# Side-chain changes in a nanobody against an archaeal peroxiredoxin

The site on this peroxiredoxin from Candidatus Bathyarchaeota archaeon poses a mixed chemical problem: a binder must cover exposed proline, methionine and tyrosine side chains while accommodating polar backbone groups and a charged rim. All structures and outcomes here are predictions, with no affinity measurements behind them.

Target sequence: MNILFAVSSPRILVHLMGMVRAAKDRGHEVVIFFNEESVKLLTQYPMLTELDVEMLACQTTCTYLGIEEKDLIPGARMTSMAEMVMLIEEKERTLFLG

Starting nanobody: QVQLVESGGALVQPGGSLRLSCAASGFTGRVLQMSWYRQAPGKEREWVAAISGRTGYKSYEDSVKGRFTISRDDARNTVYLQMNSLKPEDTAVYYCARYVPEGDQLYDYWGQGTQVTVSS

Structure prediction before any mutation:
């Protein structure tokens, strides 16, 4: 199953990691999209690289918060809201965490 | 039982240096991440620096980049924060945090903090 996790709050970090690991253990393909304050997780928590999943940060939010792509942990990249909408349409399941 | 103990906080003049230590004891599992946070009076706790447990990848908050260095000594189960070129705005209680997996859960553990005061 192709799953998109859409995250908007940094407070759910522990739950996010547990849910993503469980999904990967079941053989699902996972992408995580971070927006709002949650984009800060991609600068503060290098342990997220251990999930070994694609991690996308909202470009508009990063710009607003003064976060540059070079500040992101390995495996993370910026993307647009337009790409996020396309991912929601393409993925079999989207989970909103926040 | 598990414990994190910060030490090394002191009163210093602007431009000075300090080295903080965070000694861990009683932990038997793998560590995913060690971090430093700080809290100034009347402000929310804010992230300062992090180091990943597996790869040693280091991240820093913008205002401390080039001045602070996080490091670890795995043999002593200790993480350090070397703070150089200290400024009055670095005045805060500094906390270390340790992120540890147990089964399907992820737990965070915190120390009691050490006071850093930078006064002109």
């Amino acid at each position: 199953m192709n799953i998109l996790f859409a995250v908007s709050s940094p407070r759910i970090l522990v739950h996010l990691m547990g849910m993503v690991r469980a999904a990967k253990d079941r053989g699902h393909e996972v992408v995580i999209f971070f927006n709002e304050e949650s984009v800060k997780l991609l600068t503060q928590y290098p342990m997220l690289t251990e999930l070994d999943v694609e991690m996308l940060a909202c470009q508009t939010t990063c710009t607003y918060l003064g976060i540059e792509e070079k500040d992101l942990i390995p495996g993370a990249r910026m993307t647009s809201m337009a790409e996020m909408v396309m991912l929601i349409e393409e993925k079999e399941r989207t989970l909103f965490l926040g | 039982q598990v414990q994190l103990v910060e030490s090394g906080g002191a009163l210093v003049q602007p431009g000075g240096s300090l080295r903080l230590s965070c000694a861990a004891s009683g932990f038997t599992g793998r560590v995913l991440q060690m971090s430093w946070y700080r809290q100034a009076p009347g402000k929310e706790r804010e992230w300062v620096a992090a180091i990943s447990g597996r790869t040693g990848y280091k991240s820093y908050e913008d205002s401390v980049k080039g001045r602070f260095t996080i490091s670890r000594d795995d043999a002593r189960n200790t993480v350090y924060l070397q703070m150089n070129s200290l400024k009055p705005e670095d005045t805060a209680v500094y906390y270390c945090a340790r992120y540890v997996p147990e089964g399907d859960q992820l737990y965070d553990y915190w120390g009691q903090g050490t006071q850093v005061t930078v006064s002109s």

Numbering is sequential along each chain and follows no antibody scheme. At the start, binder Gln33 lies against target Tyr45, Pro46 and Met47, while CDR2 gathers around that proline and CDR3 reaches target Val14 and Met17. Each variant is built from and compared with the reference, the best design so far.

## 1. A50Q and L106I

With A50Q in CDR2 and L106I in CDR3, the variant ranks far worse and cannot be placed reliably on the target. In the reference, binder Ala50 rests on target Pro46, and binder Leu106 covers target Val14, Met17 and Met47. Glutamine may crowd the proline, but the two changes cannot be separated.

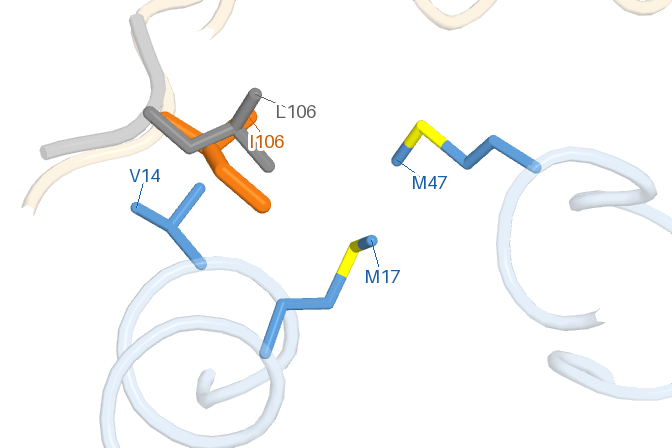
L106I is overlaid on the earlier pose, with the old side chain gray, the new one orange and target Val14, Met17 and Met47 blue. These views use one predicted model apiece and draw its polar contacts as dashes; some don't hold up in repeat predictions, and the text doesn't count them.

## 2. S52N and D108E

Combining S52N in CDR2 with D108E in CDR3 is predicted to diminish binding sharply. Binder Ser52 originally touches target Pro46, whereas binder Asp108 has no consistent partner. Asparagine might fit poorly beside the ring, although no trustworthy pose is available to check this.

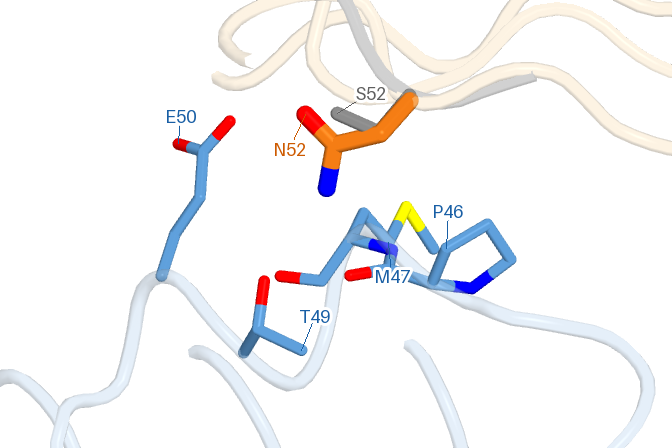
S52N is superimposed on the earlier pose beside target Pro46, Met47, Thr49 and Glu50.

## 3. R54N and Y57H

The CDR2 changes R54N and Y57H leave predicted affinity about level and are not retained. Binder Asn54 settles against target Glu50, which arginine only grazes. Binder His57 keeps target Pro46 and Pro74 but loses Ile73, and binder Ser59 loses its hydrogen bond to the target backbone. Gains and losses may offset each other.

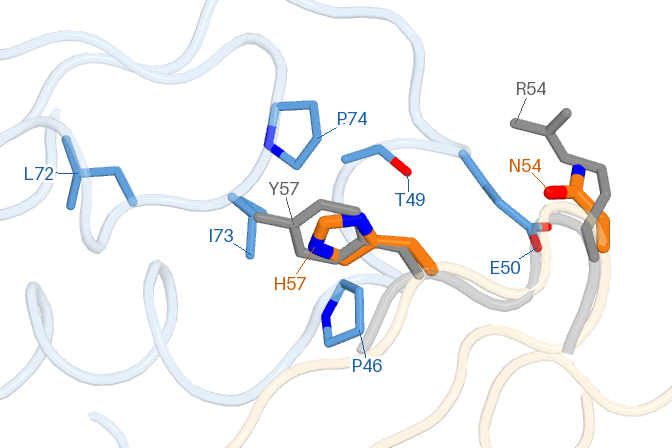
Y57H and R54N are shown with target Pro46, Glu50, Ile73 and Pro74.

## 4. P101L and L106D

The variant carrying P101L and L106D in CDR3 is expected to be a stronger binder and becomes the reference. Binder Leu101 lies against target Arg21, which proline hardly reaches, and binder Asp106 trades leucine's hydrophobic contacts for a salt bridge to the same arginine. Binder Arg30 also no longer sits near this like charge. Together the changes plausibly suit both the hydrocarbon stem and the charged tip of arginine.

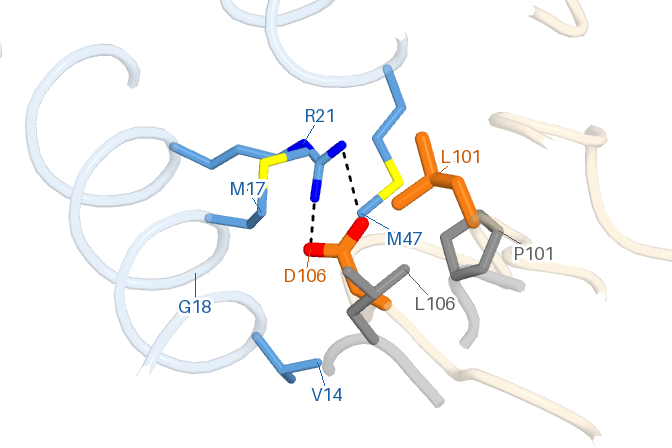
L106D and P101L appear with target Val14, Met17, Arg21 and Met47.

## 5. S52V

S52V in CDR2 ranks about the same, so serine stays. Valine likewise touches target Pro46. Binder Asp106 and Asp108 gain packing against target Arg21 and Val14, respectively, while contacts with target Ile73, Thr43 and Asp71 lapse. The serine hydroxyl appears dispensable.

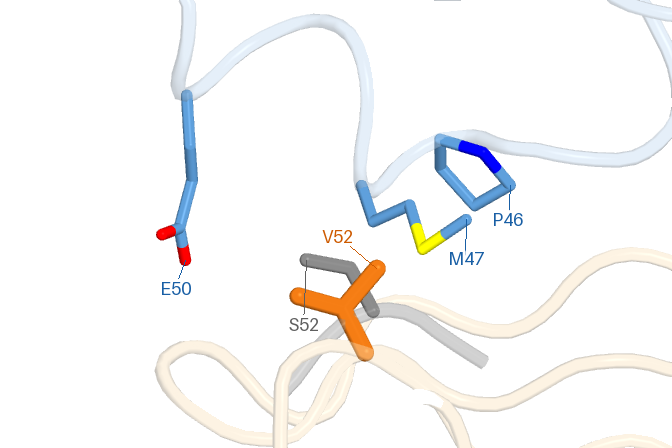
S52V is drawn beside target Pro46, Met47 and Glu50.

## 6. E102D

With E102D in CDR3, the modelled interface is essentially unchanged, and the reference stands. The side chain shortens but keeps its charge, and neither version contacts the target persistently.

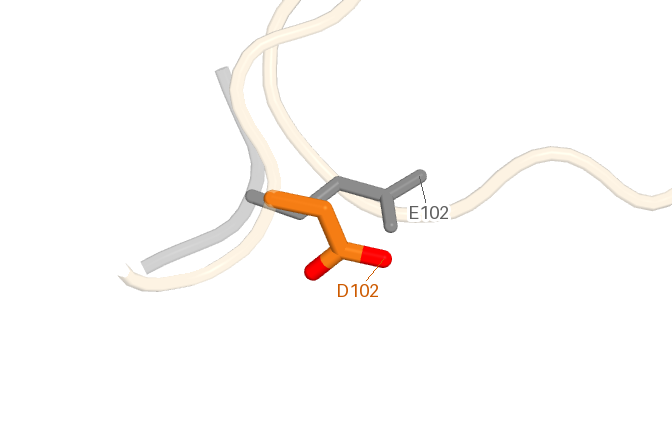
E102D is shown with no target residue near enough to draw.

## 7. K58E

K58E in CDR2 has little effect on predicted affinity and is set aside. Neither lysine nor glutamate engages the target steadily, which probably explains why the charge reversal is tolerated.

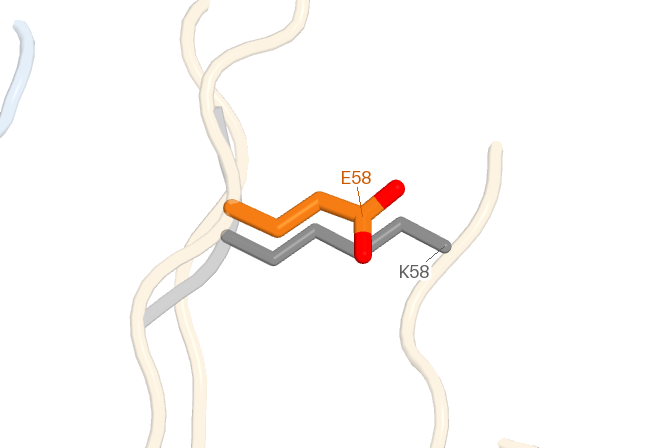
K58E appears without target residues, none being within drawing range.

## 8. Q33W and A50W

Introducing Q33W in CDR1 and A50W in CDR2 gives much lower predicted affinity, with no dependable binding geometry. In the reference, binder Gln33 hydrogen-bonds to the backbone of target Gln44 and Met47, and binder Ala50 meets target Pro46. Two indole rings probably overfill this space, though either might be responsible alone.

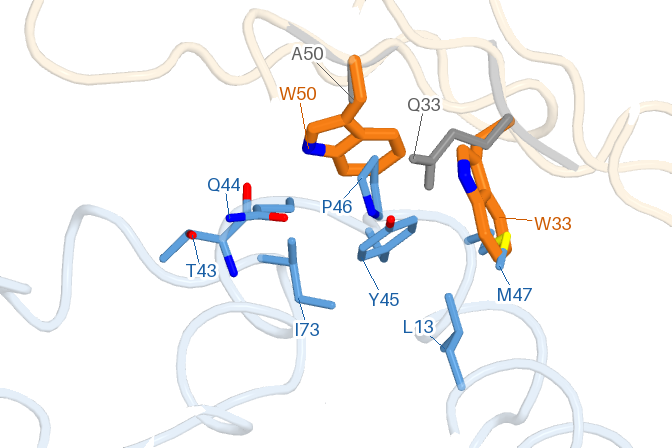
Q33W and A50W are overlaid on the earlier pose near target Gln44, Tyr45, Pro46 and Met47.

## 9. S59M

After S59M in CDR2, the modelled interface deteriorates. Serine's hydrogen bond to the backbone of target Thr43 gives way to methionine packing against target Pro46, Thr49 and Pro74, and the nanobody shifts. Binder Gln33 rearranges its hydrogen bonds, while binder Arg30 and Leu32 lose target Glu50 and Met47, respectively. The new contacts apparently fail to repay these losses.

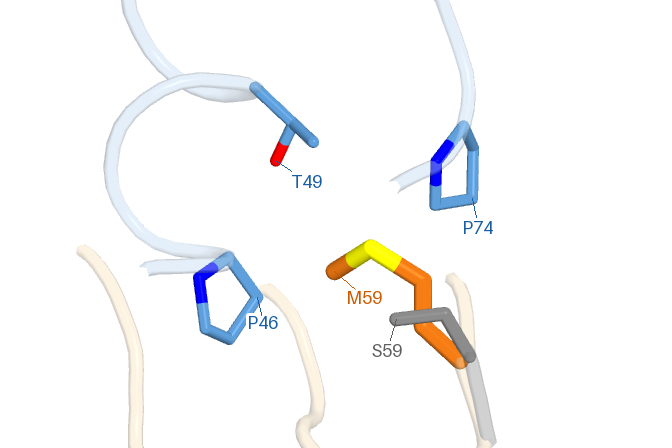
S59M is shown with target Pro46, Thr49 and Pro74, the old binder superimposed on the new pose.

## 10. Q33M

The CDR1 variant Q33M is expected to be a weaker binder. Methionine still covers target Tyr45, Pro46 and Met47 but cannot reproduce glutamine's hydrogen bonds to the backbone. Binder Tyr99 also loses its hydrogen bond to target Tyr45, although a backbone hydrogen bond forms between binder Arg54 and target Glu50. This suggests that the amide matters beyond the space it fills.

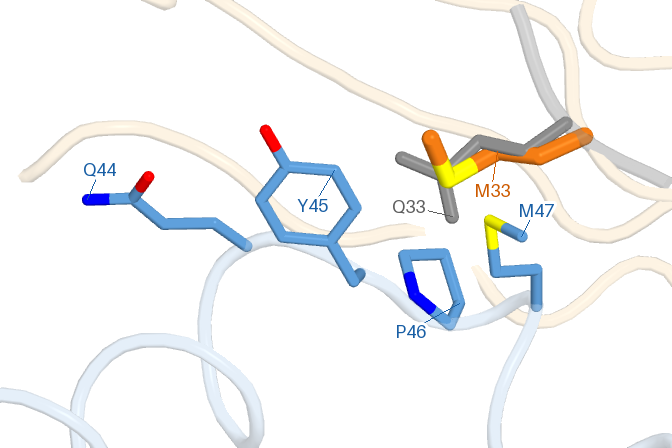
Q33M faces target Gln44, Tyr45, Pro46 and Met47.

## 11. R30Y and A50G

Together, R30Y in CDR1 and A50G in CDR2 rank worse. Binder Tyr30 only brushes target Glu50, where arginine forms a salt bridge, and binder Gly50 scarcely reaches target Pro46. Packing against target Ile73 and a hydrogen bond to target Tyr45 also disappear. The missing charge, the missing methyl group or both could be responsible.

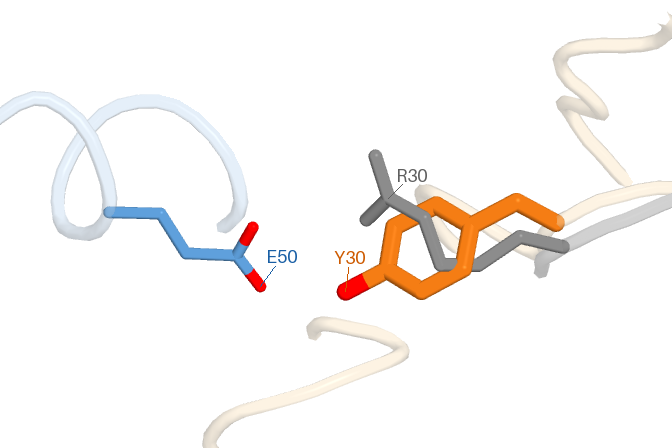
R30Y is shown beside target Glu50, with the old binder laid over the new pose.

## 12. Y57D and D106N

With Y57D in CDR2 and D106N in CDR3, predicted affinity is far lower and the placement becomes uncertain. The first change removes an aromatic ring from target Pro46, Ile73 and Pro74, and the second neutralizes the salt-bridge partner of target Arg21. Aspartate seems ill suited to that nonpolar patch, but its share of the effect is unknown.

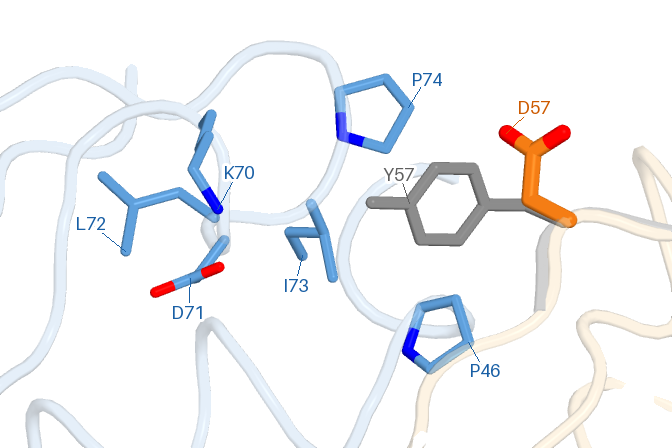
Y57D is overlaid on the earlier pose near target Pro46, Asp71, Ile73 and Pro74.

## 13. G53A

G53A in CDR2 is predicted to boost binding and joins the reference. Neither residue has a stable target contact, though binder Trp47 picks up packing against target Thr43. Alanine may restrict the loop's flexibility, an indirect effect that the contacts cannot establish.

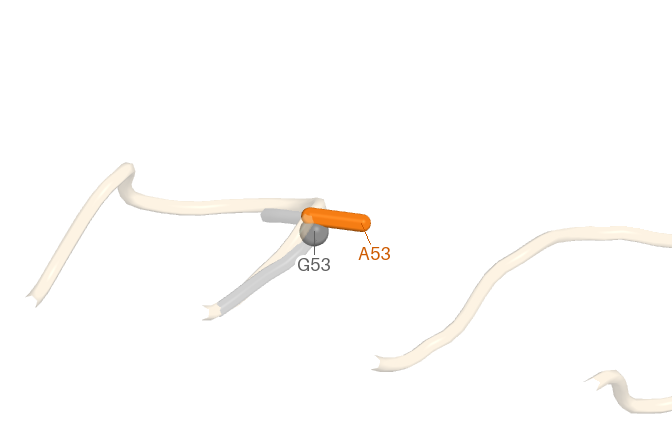
G53A is pictured with no target residue close enough to include.

## 14. L101G

The CDR3 variant L101G ranks far worse. Glycine gives up leucine's contact with target Arg21 and finds no replacement. This single change supports a role for the leucine side chain, although extra loop flexibility may add to the penalty.

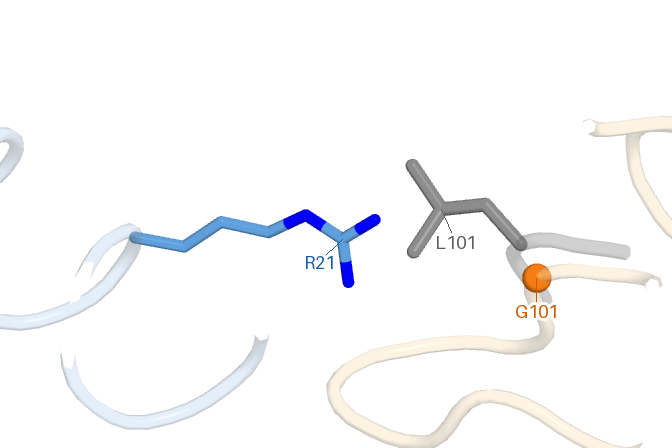
L101G is shown next to target Arg21.

## 15. E102D

When E102D is made in the reference containing binder Ala53, the modelled interface improves, and the change is kept. Neither acid at this CDR3 position holds a target contact, so the contacts explain neither the gain nor the difference from variant 6.

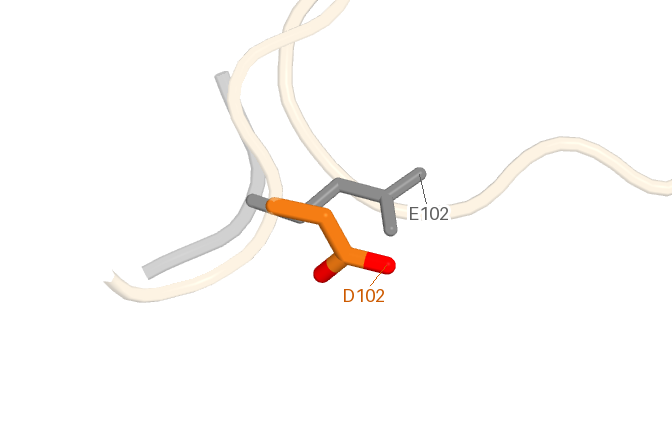
E102D is drawn with no target residue in close range.

## 16. L101E

L101E in CDR3 leaves predicted affinity about the same, so leucine remains. Glutamate preserves the packing against target Arg21 and adds a salt bridge. The cost of partly desolvating the charges may cancel their attraction.

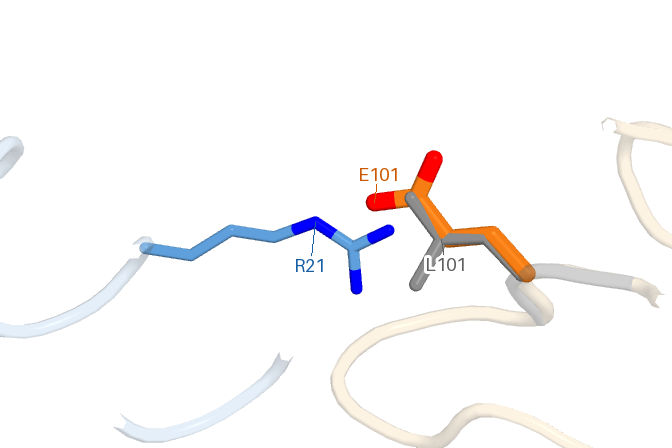
L101E appears alongside target Arg21.

## The best design and what the target favors

The best design is variant 15, which carries G53A, P101L, E102D and L106D. It ranks far better than the start, and its interface is predicted with confidence.

Final nanobody: QVQLVESGGALVQPGGSLRLSCAASGFTGRVLQMSWYRQAPGKEREWVAAISARTGYKSYEDSVKGRFTISRDDARNTVYLQMNSLKPEDTAVYYCARYVLDGDQDYDYWGQGTQVTVSS

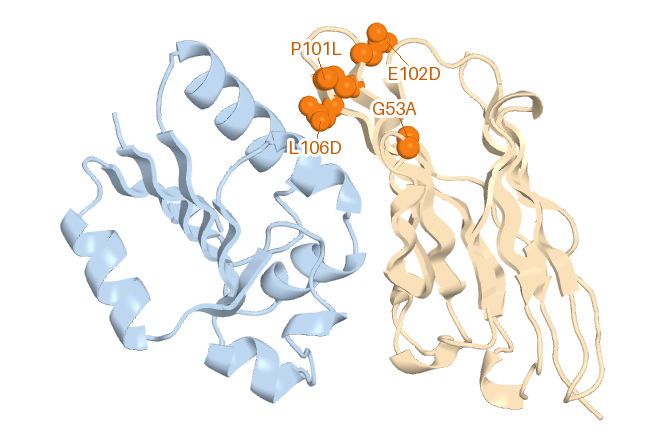
The final complex shows the target in pale blue and the binder in pale orange, with side chains that differ from the start as orange spheres.

At the center, the predictions favor close packing combined with hydrogen bonds to the target backbone. Binder Gln33 and Ser59 supply those bonds, and methionine is a poorer substitute for either. Around target Pro46, the models accept alanine at binder position 50, compact serine or valine at 52, and a ring at 57, although the evidence for 50 and 57 comes only from paired changes. Binder Leu32, Tyr37, Trp47 and Tyr99 complete this surface but are never varied.

At the rim, the favored design pairs binder Arg30 and Arg54 with target Glu50, and binder Asp106 with target Arg21. That target arginine also appears to want a side chain lying against it, such as leucine or glutamate at binder position 101. Binder Ala53 and Asp102 help without steady contact, the latter only in the later background. The predictions argue against glycine at binder position 101, bulky residues at 33 and 50 together, and trading hydrogen bonds to the target backbone for hydrophobic packing alone.